Biochemist: The surface this antibody Fv covers takes in several strands, a helix and nearby loops of its target, a bacterial ABM domain-containing protein.

The target sequence is MSIGRVTVLEFQSPEDVDAAEAYYEKIRDQAFPTLELVLNIRTGPTSLMSIATYPSYDAAARNLPARQVFQKEVRARVTDTFYHEGDITYFFQNAVPVVEKERQP

The starting Fv is VH: QVQLKQSDAELVKPGASVKISCKASGYPIESSRVHWVKQKPEQGLDWIGYIQAMEDDIKYNEKFKDKVTLTADKSSSTASMHLNSLTSEDSAVYFCKRTPLYLDYWGQGTTLTVSS VL: DILMTQSHKFMSTSVGDRVSITCKASQDIGSNLAWYQQKPGRSPKVLIYSASNRATGVPDRFTGSGSGTDFTLTISNVQSEDLTDYFCQQSFSSPRTFGVGTKLELK

Predicted structure:
């Protein structure tokens, strides 16, 4: 059963949010190999909510050292953090339409 | 329901050490930064530091770094502040609190009295 | 360390009045400013975070404004329960620092 990890990060500035996301994208595949899905939600100009899913609590725990390295790397940009984990008890994803840019009538 | 329950008031002698505890219920202690704040009656609030147990992240106000050690125990959901070499200047009310501020919640405070 | 200055330790007002409490930061902190209320014998309670966001359950008569270095907490239609202590705090950098407080008392 997949689990979700919710991480809230508060930042000094909007530019710091951008930098933290860019760094995450750079290291994501190497640092977090058990990651299934991540959604980042900008909840304010300096606020980020990240929802990551993993196959199990053990799979998420294996990534904890890499998470701590990430947090240390962005620490100077961050004014606060909050985190939860829990079971995913409901998931639904609709089909995402492809935006058609050509071939109009 | 979220609670931060602090240990009882302490009356201790100069030179002793004390541990003030802060037990979280309703959420895991490691979910947030737990801050410690000192308040003396005629003086304002002094920020002591924070611990974030999930991130293995501890920060001290330089003013307190030789006085205070912050720890957290995930299994008991308890954060603790150890104060050493107590003097009368350490007499105060000590609060634990969590952040971010939209999740702000304070313990009830622990009164420390250092008296001969 | 970022010094947070509340220029008035005491302010007198009457029930129903409008009062503004000021806080100045010694450097630009953006909007990383909180306002706390503390009643005697109680723990502090956040009223405003991020300079202008009202915390859950805080009455609409409390508003926060400002950014950078100059910040204001405004209480409209002061109620008797508002006659207590108010602190500002910056969360921009460590060490986090508080203003010395402003006590709002009955004129």

How should I read the comparisons?

Structural biologist: Every structure and every verdict on binding here is computed, and none is measured. Each mutant is built on the best design so far, the incumbent, and compared with it. HC and LC mark the antibody's heavy and light chains, and residues without either label belong to the target. Numbering runs sequentially along each chain.

Biochemist: What does LC F92Y do in CDR-L3?

Structural biologist: Predicted binding is about the same, so the starting design stays. LC Phe92 rests against target Gln12 and hydrogen-bonds to it through its own backbone. Tyrosine keeps both interactions, and its added hydroxyl appears to contribute little.

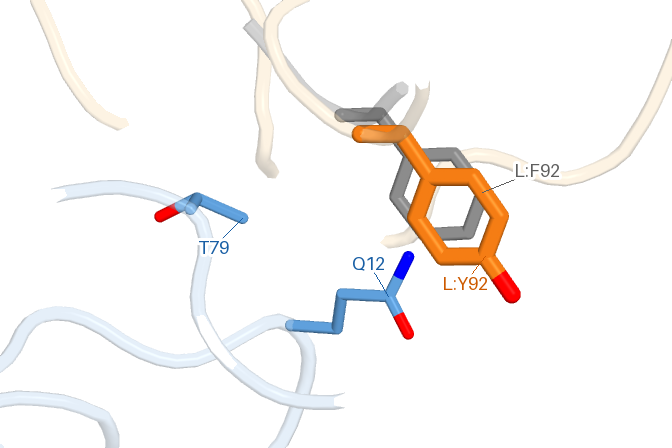
LC F92Y beside target Gln12 and Thr79, with the old side chain gray, the new one orange and target residues blue. Throughout, dashed lines are the polar contacts of just the one model drawn; the text goes by what most predictions agree on, which may be fewer bonds.

Biochemist: And HC Y102H, in CDR-H3?

Structural biologist: That mutant is predicted to bind worse. HC Tyr102 lies against target Glu10 and hydrogen-bonds to it, whereas histidine only grazes it. The shorter side chain probably cannot reach as far as the tyrosine hydroxyl.

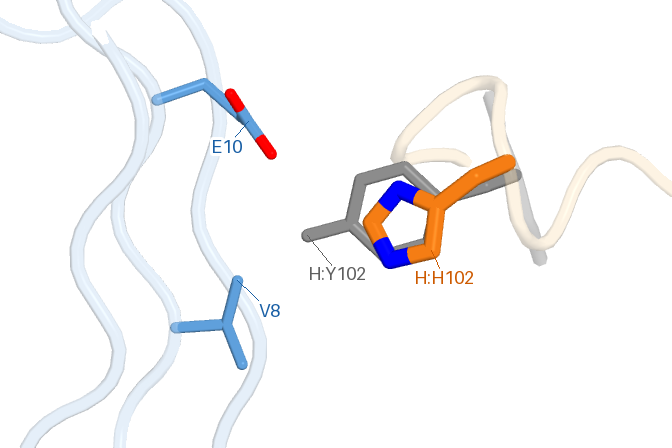
HC Y102H with target Val8 and Glu10.

Biochemist: How about HC T99S in the same loop?

Structural biologist: It comes out level in predicted binding and is not kept. Serine preserves the hydrogen bond from HC Thr99 to target Asp80, suggesting that threonine's methyl group matters little. Elsewhere, HC Asp57 settles against target Arg75 without evident benefit.

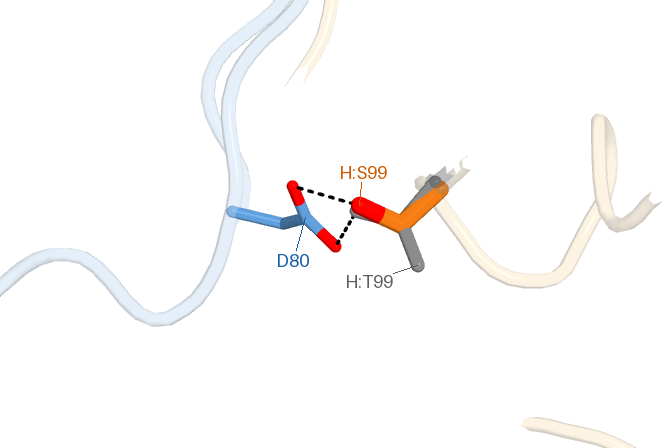
HC T99S beside target Asp80.

Biochemist: What happens with HC S32L in CDR-H1?

Structural biologist: The prediction is for far worse binding. HC Ser32 sits against the ring of target Phe82, on a strand. The mutant cannot be placed reliably on the target, so its contacts are unknown, but leucine may be too bulky for that space.

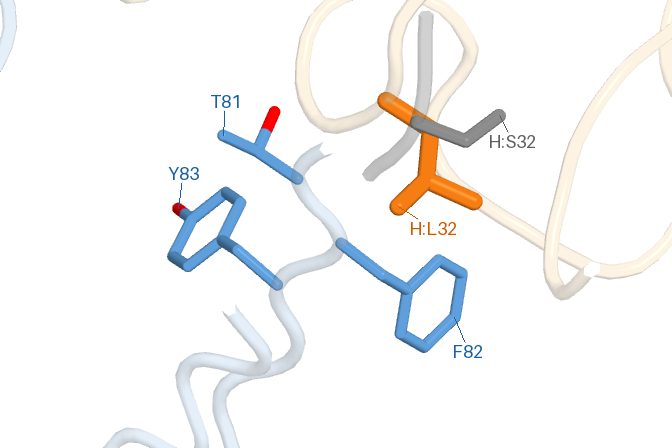
HC S32L laid onto the incumbent's pose, with target Thr81, Phe82 and Tyr83.

Biochemist: And next door, HC R33F?

Structural biologist: It is predicted to bind far worse. HC Arg33 hydrogen-bonds to the backbone of target Thr79 and lies along Asp80, while the mutant has no dependable docked arrangement. Phenylalanine offers neither a side-chain hydrogen-bond donor nor a positive charge, which plausibly makes it a poor partner for this polar, acidic spot.

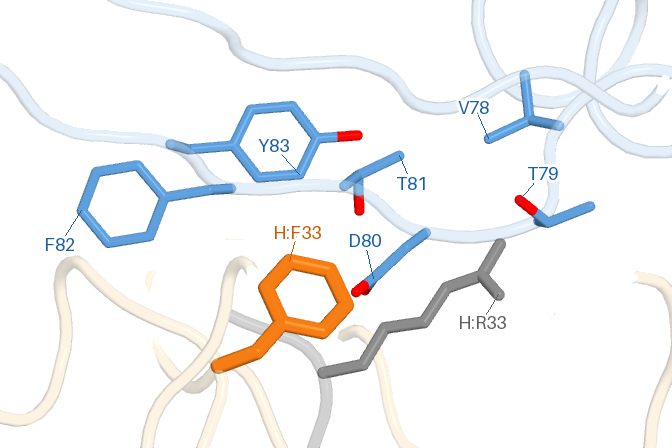
HC R33F with the target stretch from Val78 to Tyr83.

Biochemist: What comes of HC Y50K in CDR-H2?

Structural biologist: Modelled binding is far worse. HC Tyr50 only brushes target Arg75, and with lysine the antibody's placement becomes uncertain. So light a contact does not explain the loss. Repulsion from Arg75 is possible, as is a role for the ring in supporting the antibody's loops.

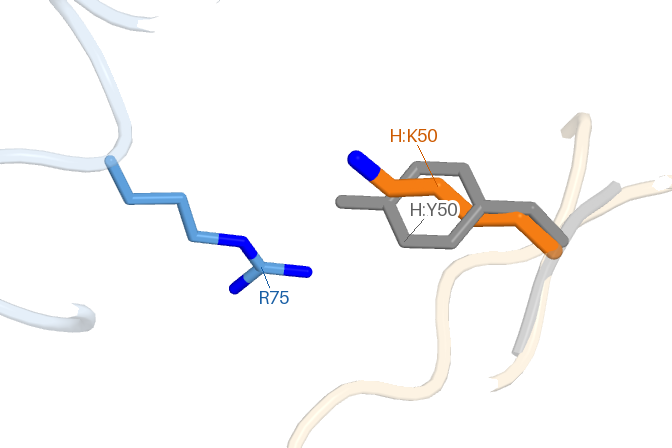
HC Y50K superimposed on the incumbent's pose, near target Arg75.

Biochemist: Back in CDR-H3, what about HC Y102D?

Structural biologist: This one is expected to bind far worse. No trustworthy pose emerges to replace the one with HC Tyr102 bonded to target Glu10. Like histidine, aspartate lacks tyrosine's reach, and it would also put a negative charge near the glutamate, which may explain the larger penalty.

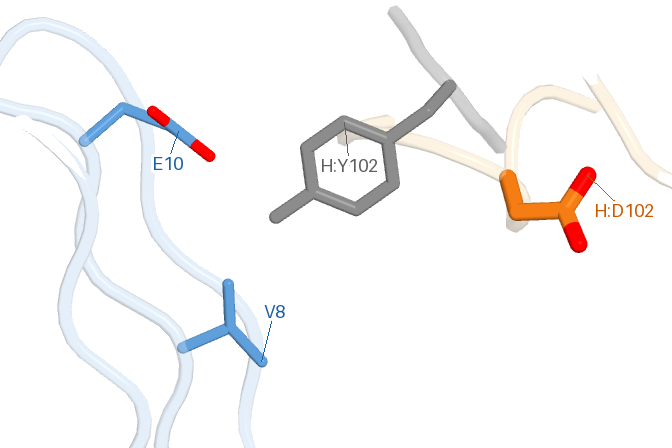
HC Y102D with target Val8 and Glu10.

Biochemist: How does HC S31E fare in CDR-H1?

Structural biologist: It is predicted to bind better and becomes the incumbent. HC Ser31 touches target Phe82 and bonds to the Tyr83 backbone through both its side chain and its main chain. Glutamate keeps the Phe82 contact and the main-chain bond. It gives up the side-chain bond to Tyr83, but lies along Tyr83 and His84 and hydrogen-bonds to His84. Its length seems to bring a good acceptor within reach of that histidine.

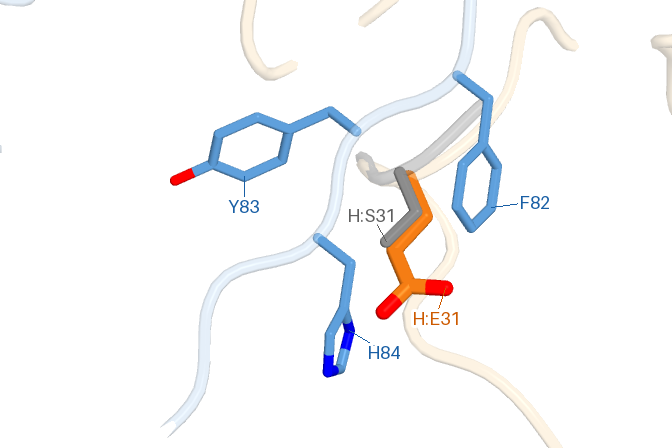
HC S31E alongside target Phe82, Tyr83 and His84.

Biochemist: What does HC E55G do in CDR-H2?

Structural biologist: Computed binding becomes far worse. HC Glu55 forms a salt bridge with target Arg67 and leans on both Arg67 and Gln71 in the helix. The mutant has no reliable pose. Glycine removes the charge and the packing surface, and may loosen the loop as well.

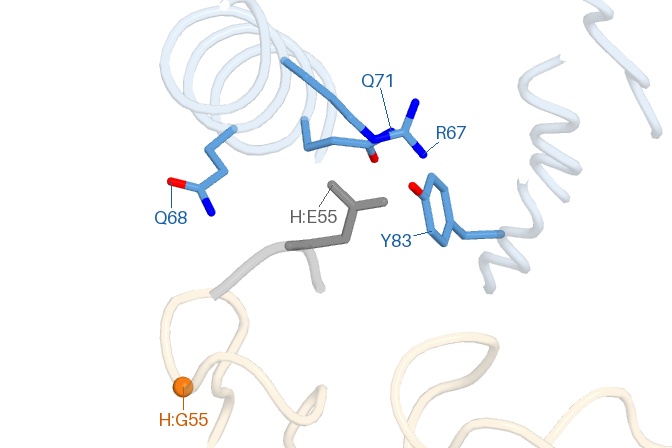
HC E55G laid onto the incumbent's pose, with target Arg67, Gln68, Gln71 and Tyr83.

Biochemist: And LC N32H, in CDR-L1?

Structural biologist: The mutant is predicted to bind far better, so this replacement joins HC S31E in the incumbent. LC Asn32 merely skims target Phe11, Gln12 and Thr79. Histidine hydrogen-bonds to the backbone of Phe11 and Gln12 and fits against Gln12. Its ring can both donate and accept hydrogen bonds, and apparently spans a gap that asparagine leaves open.

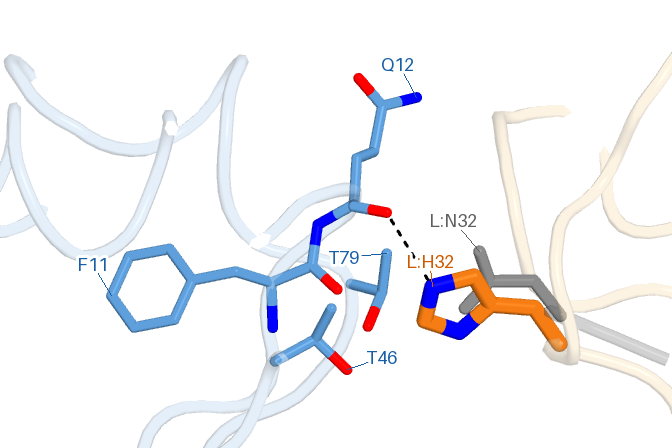
LC N32H among target Phe11, Gln12, Thr46 and Thr79.

Biochemist: What about HC R33K/T99N together with LC F92Y?

Structural biologist: Together they are predicted to bind far worse. HC Lys33 touches target Thr81 but loses arginine's bond to the Thr79 backbone and its contact with Asp80. HC Asn99 still bonds to Asp80, LC Tyr92 still engages Gln12, and HC Pro100 slips off Thr81. I suspect the lysine, since phenylalanine also fares badly there and charge alone may not replace arginine's flat, hydrogen-bonding tip. This mutant does not isolate it, though.

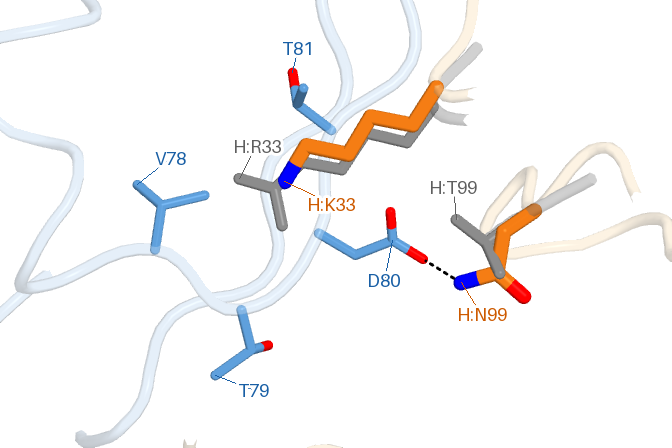
HC R33K/T99N with target Val78, Thr79, Asp80 and Thr81.

Biochemist: How does HC T99P/P100V with LC S93I compare?

Structural biologist: Far worse binding is predicted. HC Pro99 has no hydroxyl and loses the bond to target Asp80. Where HC Pro100 covers Asp80, Thr81 and Phe82, valine holds only Phe82. LC Ile93, like the serine, hardly meets Gln12. Around them, HC Tyr102 switches its bond from Glu10 to Thr43, and Phe82 gains HC Ser32 and HC Leu101 but loses HC Leu103. Moving a proline may reshape CDR-H3, but no single replacement can be blamed.

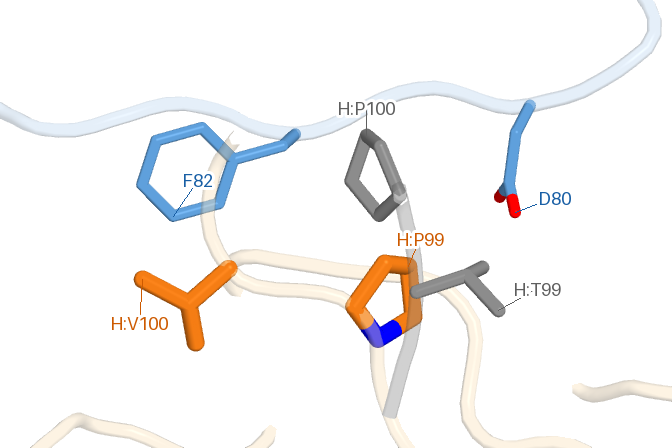
HC T99P/P100V near target Asp80 and Phe82, with the old binder laid onto the new pose.

Biochemist: And HC S32D/L103F with LC S93T?

Structural biologist: That combination is also modelled as binding far worse. HC Asp32 only grazes target Thr81 and Phe82, as serine does in this incumbent, and LC Thr93 stays marginal to Gln12. HC Leu103 rests on Phe82, but phenylalanine finds no lasting contact. HC Met54 also loses Leu64 and Gln68, and HC Pro100 loses Asp80. New contacts from HC Arg33 to Thr81, HC Gln52 to Tyr83 and HC Glu55 to Arg5 do not compensate. Added charge or bulk near Phe82 could be responsible, though the effects cannot be separated.

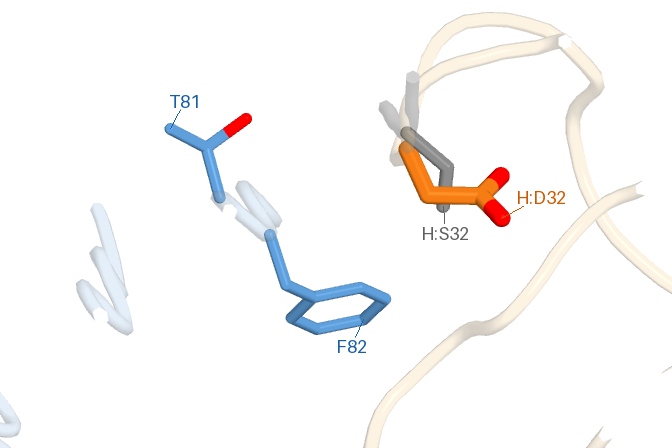
HC S32D beside target Thr81 and Phe82.

Biochemist: What does HC L103T do alone?

Structural biologist: It is predicted to bind worse. Threonine, shorter and more polar, does not keep leucine's contact with target Phe82. HC Pro100 also leaves Asp80 and Thr81, and HC Tyr102 loses its bond to Glu10, although HC Leu101 reaches Phe82 and HC Tyr27 reaches His84. Leucine's particular shape may help position CDR-H3, which would fit the phenylalanine result too.

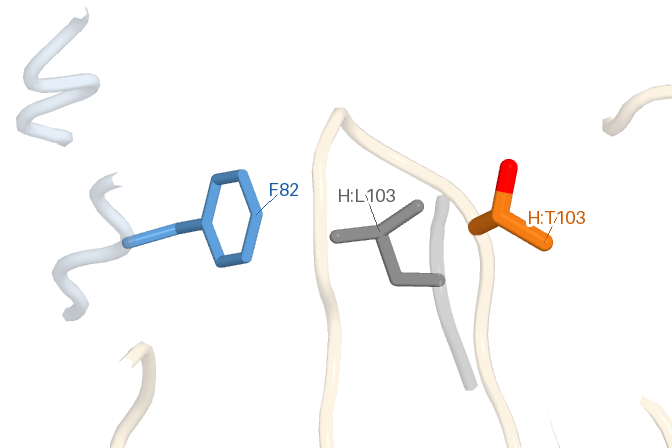
HC L103T with target Phe82.

Biochemist: What about HC S32A/P100V with LC S52T?

Structural biologist: This mutant is predicted to bind better, and all three replacements enter the incumbent. HC Ala32 nestles against target Phe82, which serine only brushes. HC Val100 keeps Phe82 but gives up proline's contacts with Asp80 and Thr81. LC position 52, in CDR-L2, has no stable contact before or after.

HC Tyr27 now meets Phe82 and His84, and HC His35 takes over the Asp80 bond from HC Thr99. HC Glu31 loses its packing with Phe82, and HC Glu55 its packing with Arg67, though that salt bridge survives. A snugger nonpolar fit around Phe82 may explain the gain, but no replacement earns the credit alone, and HC P100V also appears in a mutant that fares far worse.

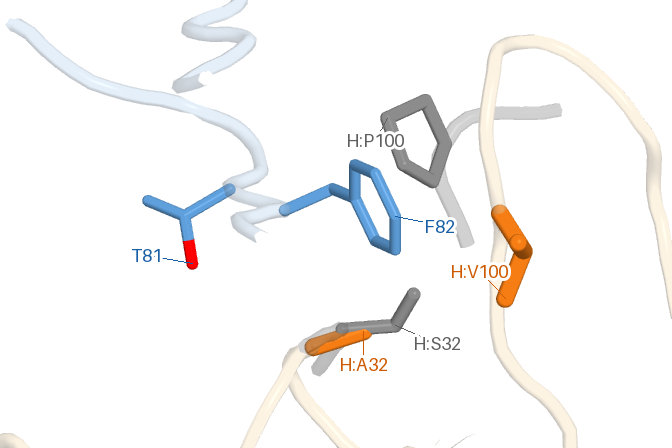
HC S32A/P100V near target Thr81 and Phe82, with the old binder laid onto the new pose.

Biochemist: How does HC Q52F fare in CDR-H2?

Structural biologist: Predicted binding is essentially unchanged, so the incumbent stands. HC Gln52 scarcely reaches target Thr81 and Tyr83, while phenylalanine presses against both. HC Arg33 gains bonds to the backbone of Val78 and Thr81, but the backbones of HC Met54 and HC Ile58 lose theirs to Gln68 and Arg75. Gains around the strand seem to be offset on the helix.

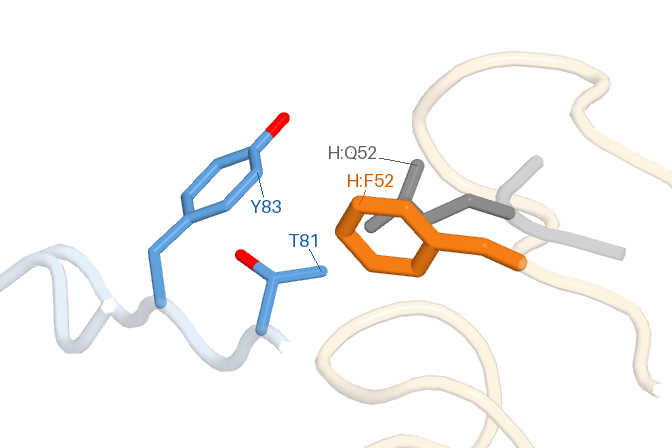
HC Q52F with target Thr81 and Tyr83.

Biochemist: Which design is best overall?

Structural biologist: The one carrying HC S31E/S32A/P100V and LC N32H/S52T. It is predicted to bind far better than the start, with a confidently modelled interface.

Its sequence is VH: QVQLKQSDAELVKPGASVKISCKASGYPIEEARVHWVKQKPEQGLDWIGYIQAMEDDIKYNEKFKDKVTLTADKSSSTASMHLNSLTSEDSAVYFCKRTVLYLDYWGQGTTLTVSS VL: DILMTQSHKFMSTSVGDRVSITCKASQDIGSHLAWYQQKPGRSPKVLIYSATNRATGVPDRFTGSGSGTDFTLTISNVQSEDLTDYFCQQSFSSPRTFGVGTKLELK

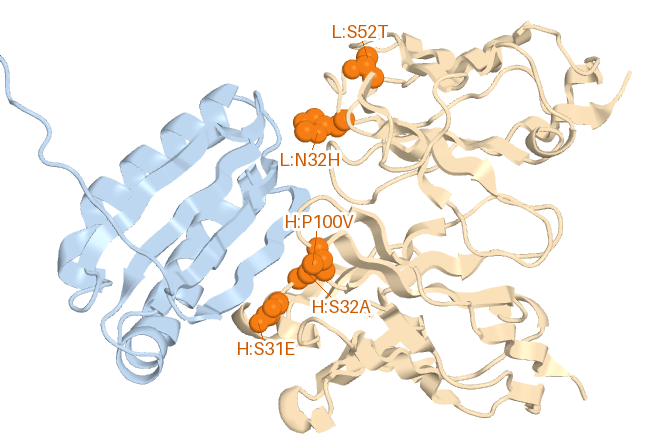
The whole final complex, with the target pale blue, the binder pale orange and side chains that differ from the start as orange spheres.

Biochemist: So what does this target want from a binder?

Structural biologist: The predictions favor polar side chains long enough to reach their partners, most clearly LC His32 for the backbone of target Phe11 and Gln12, and HC Glu31 for His84. They favor keeping HC Arg33 at Thr79 and Asp80, and an acidic HC Glu55 opposite Arg67. HC Asp57 pairs similarly with Arg75, though no mutant tests it.

Around target Phe82, the favored design has a small residue at HC 32 and nonpolar ones at HC 100 and HC 101. Tyrosine is preferred at HC 102, where it ends up against Val8, Thr43 and Met49, bonded to Thr43 instead of Glu10. Leucine is preferred at HC 103, although its direct contact is absent from the final model.

The predictions argue against bulk at HC 32, lysine at HC 50, shorter or acidic side chains at HC 102, and removing HC Arg33 or HC Glu55. They also give no reward for extra packing on the strand when it comes with lost hydrogen bonds to the helix.